A nanobody against a Burkholderiaceae diguanylate cyclase

The target is a diguanylate cyclase from Burkholderiaceae, or possibly one domain of it: MIVLDVDGLKAVNDLRGHAAGDQLIRAAANMLQSTLRDGTDHVFRIGGDEFAVVIDAPTFNMERWVEDRAQSWRGEIRRIGFPEAGISWGTARFSEANGTIDGWVSLADQRMYTAKRTAAVHR

The starting nanobody, numbered sequentially along its chain, is: QVQLVESGGGLVQAGGSLRLSCAASGFTDIPLLMAWYRQAPGKEREWVAAILVVFNVTKYADSVKGRFTISRDNAKNTVYLQMNSLKPEDTAVYYCYVMAAGRYWGQGTQVTVSA

The predicted pose of the binder on its target:
């Protein structure tokens, strides 16, 4: 499971209007979905600027999978006109979660929140 | 032991409605995701609708948006698919899918929509 946040959406909305913010969110959703297997993996919008990505039966390291794509995703956001925006994310495997679904989701969300705070400090 | 039992399929005329049910039992925790898939004769199985249980958010295939509604009854651990404005193209076997610690499929229920 991967939880992602689009950083800087509020700033885009405030500086460029809500139509620009909507464009950014739609672009992020399309970008995430385009990297997934249709009908097997799913992207859900779980908040205004948050997504959950469910990868069915991953045989690969999800952290490395996201890391390998994160620069491409950030580059695409810049290319479509949002250089002030970014992506923060957290991953969790079920094996890390003490055998509960709630623990699994909470771990991914906590890791995403920690990454978001670290990125905000360095801006 | 985990079991998924679909029901509510049948024959209906175009423009009609059906409600599919999937009774889930034997789970020790809440599921992460519950979904409906369908397979028409001679076609590959395709995703129809999903609910991400922890966040209570839903997602639909474009072909069914606005016509179908997925929902869950927590008390009965049952997922539903309300199918409205049915078309002949909706004719398929409908499968319940649950992702939890494992991945589980129901046996399927036939939906037939006549012109």

Nothing here has been measured; all structures and effects on binding are a model's predictions.

The first variant combines F55V in CDR2 with R103M in CDR3, and per the model it probably impairs recognition severely. The binder's Phe55 originally packs against the target's Ile46 and Val105, while its Arg103 lies against Asp56 and Ala57, forming a salt bridge with the aspartate. Valine offers less hydrophobic surface and methionine has no charge, but the variant has no reliable pose, and neither mutation can be singled out.

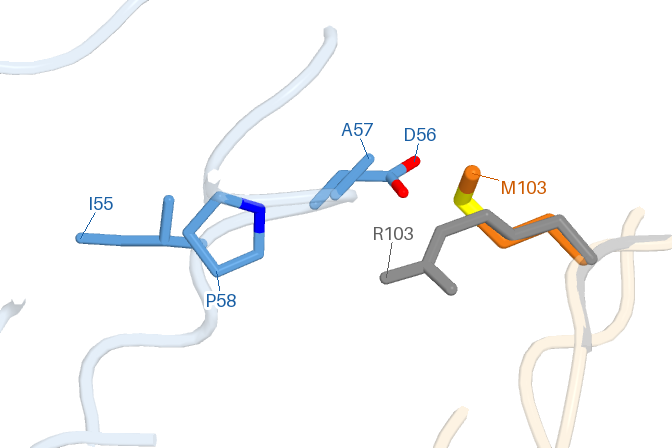
R103M overlaid on the earlier pose near the target's Asp56 and Ala57, with the old side chain gray, the new one orange and target residues blue. Each close-up shows one of several predicted models, with close polar atoms joined by dashes; some don't hold up in repeat predictions, and the text doesn't count them.

L52G with F55Y yields a binder predicted to grip far less firmly than the starting design. In CDR2, Leu52 rests on the target's Phe44. Glycine removes that side chain, while tyrosine adds a hydroxyl to a ring with nonpolar neighbors. Either could explain why the model cannot place the binder with confidence.

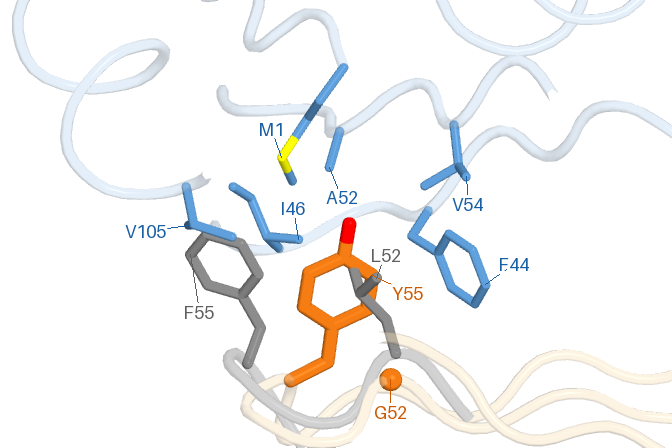
L52G and F55Y overlaid on the earlier pose, with the target's Phe44, Ile46 and Val105.

L52R alone is expected to make the binder greatly inferior, and again no dependable pose emerges. The leucine's contact with the target's Phe44 apparently calls for a nonpolar side chain, for which a long, charged arginine is a poor substitute.

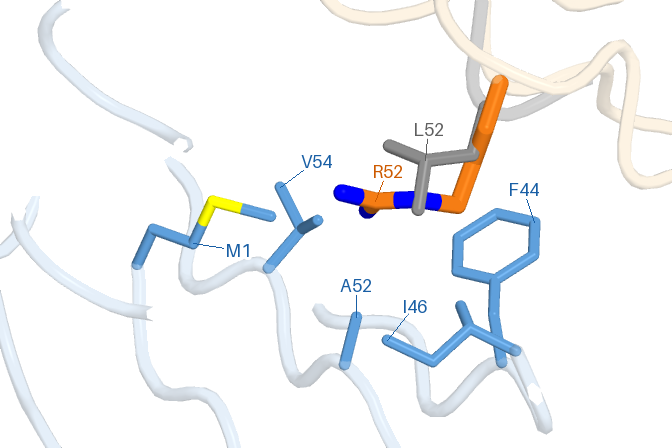
L52R overlaid on the earlier pose, with the target's Phe44, Ile46 and Val54.

For L52H with R103F, the computed effect is strongly unfavorable. A polar ring replaces the leucine on the target's Phe44, and a bulky, neutral ring replaces the arginine paired with its Asp56. The binding mode becomes uncertain, and the two effects cannot be separated.

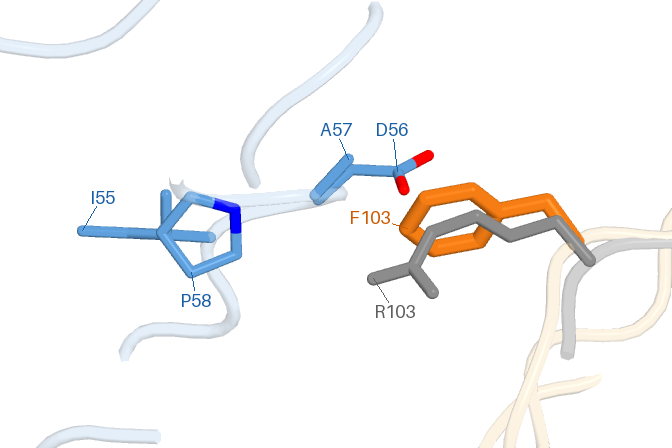
R103F overlaid on the earlier pose, beside the target's Asp56 and Ala57.

P31H with L52V probably weakens recognition greatly, according to the model, which finds no convincing pose. Pro31 in CDR1 only grazes the target's Ile101, though its ring may help shape the loop. Valine keeps position 52 hydrophobic but may be too short to cover the target's Phe44.

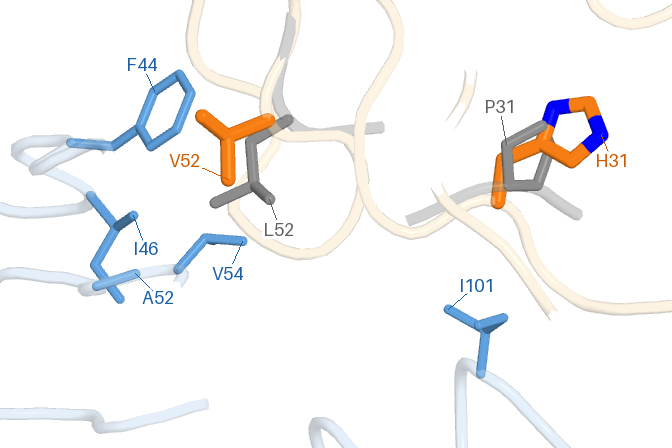
P31H and L52V overlaid on the earlier pose, with the target's Phe44 and Ile101.

D29G with I51L gives a binder predicted to hold less firmly. Asp29 in CDR1 hydrogen-bonds to the backbone of the target's Ile101, whereas glycine makes no lasting contact. Position 51 in CDR2 only brushes the target's Phe44 with either side chain, and the binder's Arg103 leaves Ala57. The lost hydrogen bond is a plausible cause, though it is not tested alone.

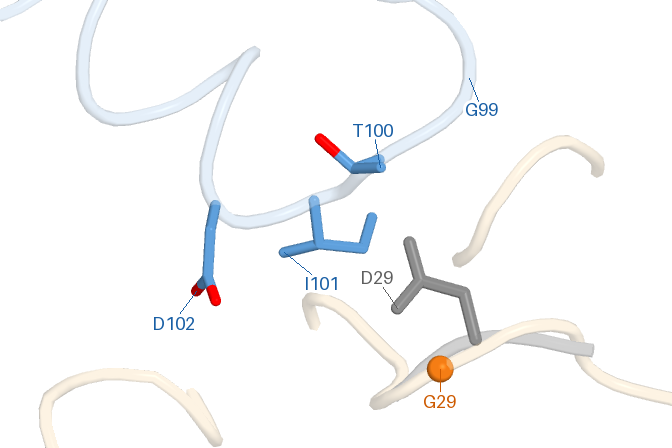
D29G beside the target's Thr100, Ile101 and Asp102.

The CDR1 pair I30P and L32I is expected to be inferior to the starting design. Pro30 packs on the target's Ile101, which Ile30 scarcely reached. Ile32 keeps the leucine's contacts with the target's Ile101 and Trp104 but trades Val54 for Phe94. CDR2 gains packing, while the binder's Ala101 loses Phe94 and its Arg103 loses Ala57. These exchanges do not clearly explain the decline.

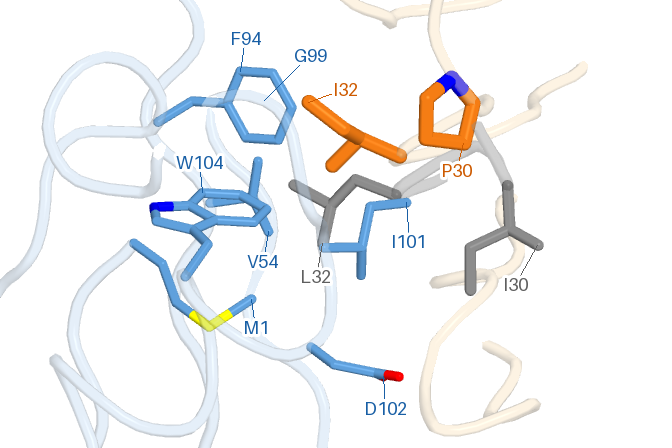
I30P and L32I among the target's Val54, Phe94, Ile101 and Trp104.

The predicted effect of F55L is unfavorable, and its pose is uncertain. Leucine is hydrophobic too, so the target's Ile46 and Val105 seem to prefer the larger, flatter surface of phenylalanine.

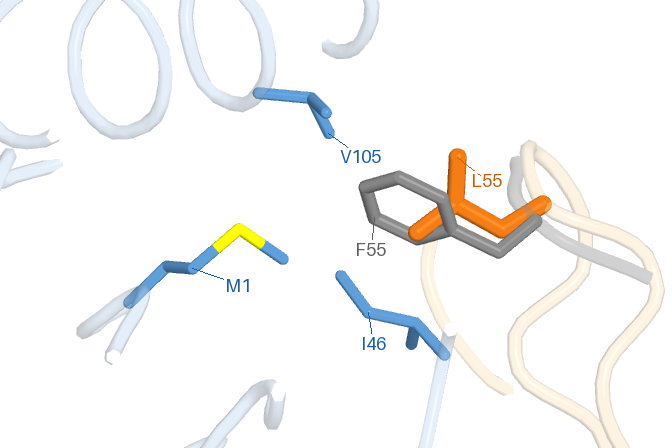
F55L with the target's Met1, Ile46 and Val105.

Per the model, R103G probably enhances recognition greatly, and it becomes the best design so far. The salt bridge to the target's Asp56 and the packing on Ala57 disappear, leaving glycine only lightly touching Asp56. Meanwhile the binder's Tyr37, Tyr97 and Trp105 all gain contact with the target's Thr40. Removing the long side chain may let this face of the nanobody settle closer, which is seemingly worth more than an ion pair that must compete with water.

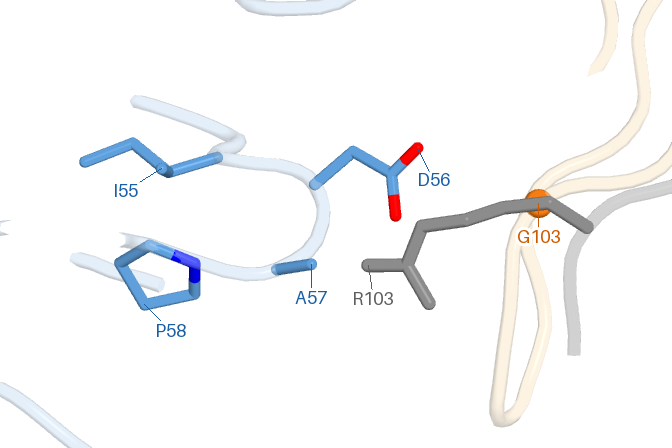
R103G beside the target's Asp56 and Ala57.

With Gly103 carried forward, Y97F yields a binder predicted to grip far less firmly. Tyr97 in CDR3 packs on the target's Thr40 and hydrogen-bonds to its Asp56. Phenylalanine keeps the packing and lacks only the hydroxyl, which points to that hydrogen bond as a major contribution.

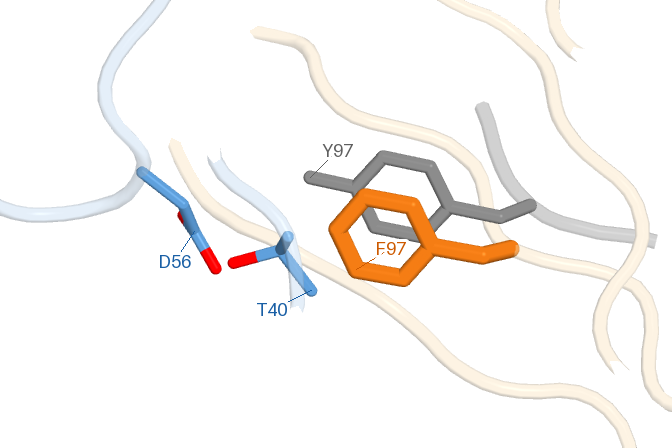
Y97F with the target's Thr40 and Asp56.

L32F is expected to bind less well than the best design so far. The ring meets the same target residues as leucine, Val54, Ile101 and Trp104, and other binder residues gain some packing. However, the binder's Asp29 loses its hydrogen bond and its Ala101 leaves the target's Phe94, suggesting that the extra bulk displaces useful contacts.

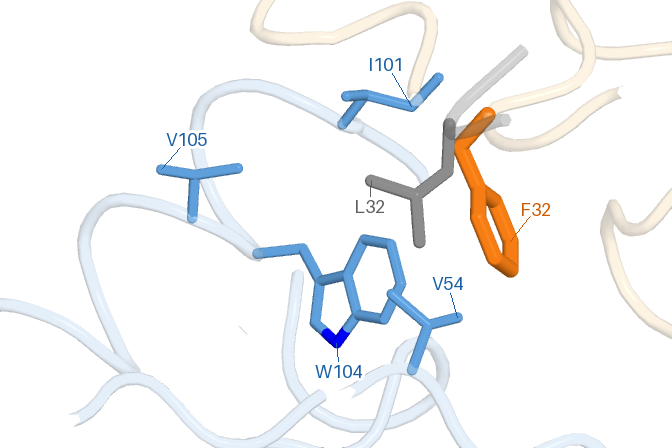
L32F with the target's Val54, Ile101 and Trp104.

Y97A has a strongly unfavorable computed effect. Alanine holds neither Thr40 nor Asp56 of the target, and the binder's Tyr37 and Trp105 also lose Thr40, although its Leu33 gains the target's Val54. The tyrosine ring therefore appears to support the neighboring contacts as well as position its hydroxyl.

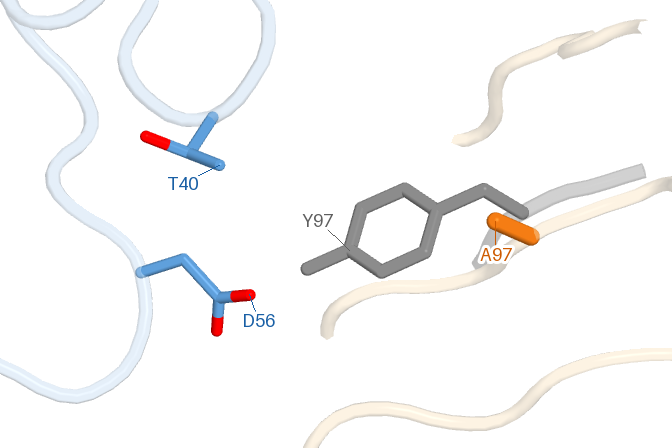
Y97A with the target's Thr40 and Asp56.

Together, I30V and V57Y probably impair recognition severely, and the model settles on no reliable pose. Ile30 is marginal to the interface, near the target's Ile101 and Asp102, whereas Val57 in CDR2 packs on its Phe44 and Ile46. Tyrosine may be too large there, though I30V could also contribute.

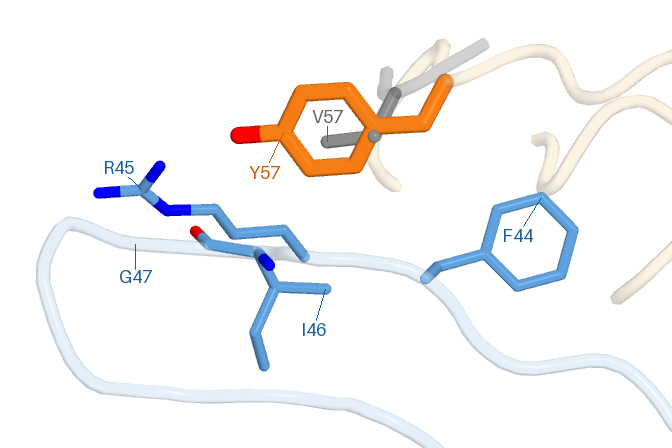
V57Y with the target's Phe44, Arg45 and Ile46.

V57I with G102I yields a binder predicted to grip more firmly, and both mutations join Gly103 in the best design so far. Ile57 keeps the target's Ile46 but gives up Phe44, while position 102 in CDR3 only skims Asp56 before and after. The binder's Met99 now reaches the target's Trp104, and the backbone of Gly103 hydrogen-bonds to Asp56. Isoleucine may steady CDR3 in a useful shape, but credit belongs to the pair.

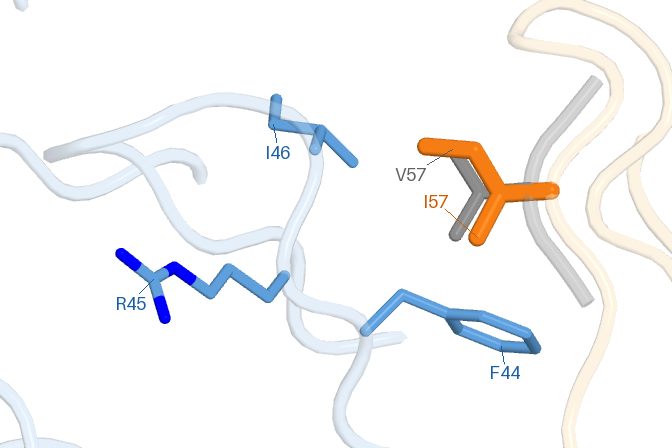
V57I with the target's Phe44 and Ile46.

I57L with I102L is expected to make the binder greatly inferior. Leu57 touches both Phe44 and Ile46 of the target, Leu102 remains peripheral, and CDR1 gains contacts, while the binder's Met99 loses the target's Trp104. The contacts hardly explain so large a drop. Isoleucine's branching next to the backbone may matter at one or both sites.

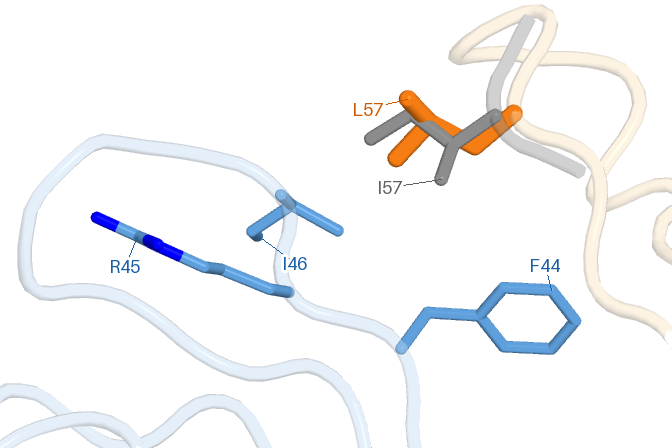
I57L with the target's Phe44 and Ile46.

For I30G with I102G, the predicted effect is unfavorable. Both positions have little contact with the target before or after, and the binder's Asp29 and Met99 even gain packing on the target's Thr100 and Ile55, respectively. The cost may lie in flexibility, since glycine can loosen a loop that must become ordered to bind.

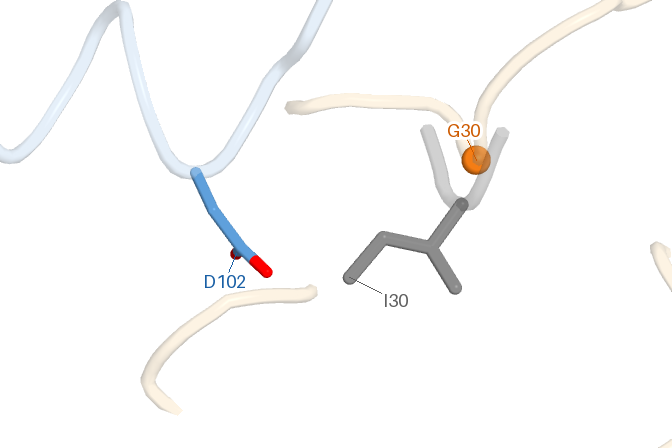
I30G near the target's Asp102.

Per the model, Y97K probably impairs recognition. Lysine forms a salt bridge with the target's Asp56 but gives up the tyrosine's packing on Thr40. The binder's Asp29, Val54 and Met99 also lose packing on the target's Ile101, Val105 and Trp104, respectively. A complementary charge apparently cannot replace a ring and hydroxyl together.

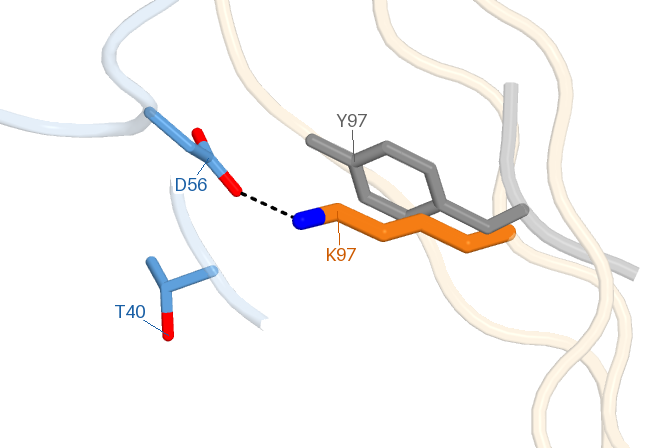
Y97K with the target's Thr40 and Asp56.

The best design overall carries V57I, G102I and R103G. It has a confidently modelled interface and is predicted to bind far better than the start: QVQLVESGGGLVQAGGSLRLSCAASGFTDIPLLMAWYRQAPGKEREWVAAILVVFNITKYADSVKGRFTISRDNAKNTVYLQMNSLKPEDTAVYYCYVMAAIGYWGQGTQVTVSA

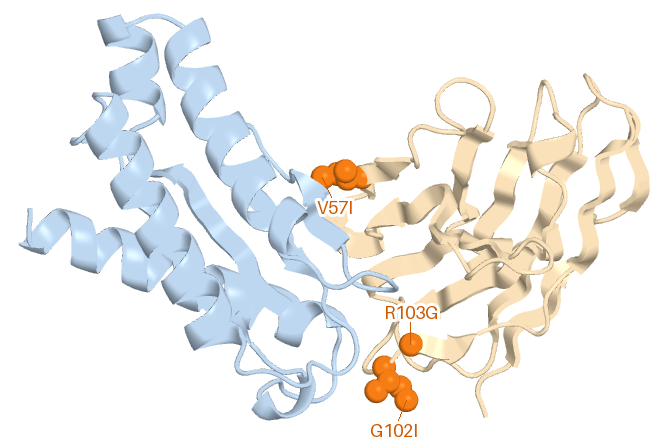
The final complex, with the target pale blue, the binder pale orange and the side chains that differ from the start as orange spheres.

The predictions favor a binder that covers this target's hydrophobic surface with closely fitted side chains. Leu52 suits the target's Phe44, which the binder's Leu33, Ala50 and Lys59 also contact. Phe55 suits the target's Ile46 and Val105, and Leu32 fits among its Val54, Ile101 and Trp104. Isoleucines at binder positions 57 and 102 are favored as a pair.

At the target's Thr40 and Asp56, the predictions favor tyrosine at binder position 97, supplying both a ring and a hydrogen bond, and glycine at 103, which seems to leave room for close approach. The hydrogen bond from the binder's Asp29 to the backbone of the target's Ile101 also looks worth keeping. The changes to avoid are a charge at binder position 52, a smaller side chain at 55, more bulk at 32 and loss of the hydroxyl at 97. Salt bridges to the target's Asp56 are not favored for their own sake, since both tyrosine at 97 and glycine at 103 fare better in the model than the charged alternatives.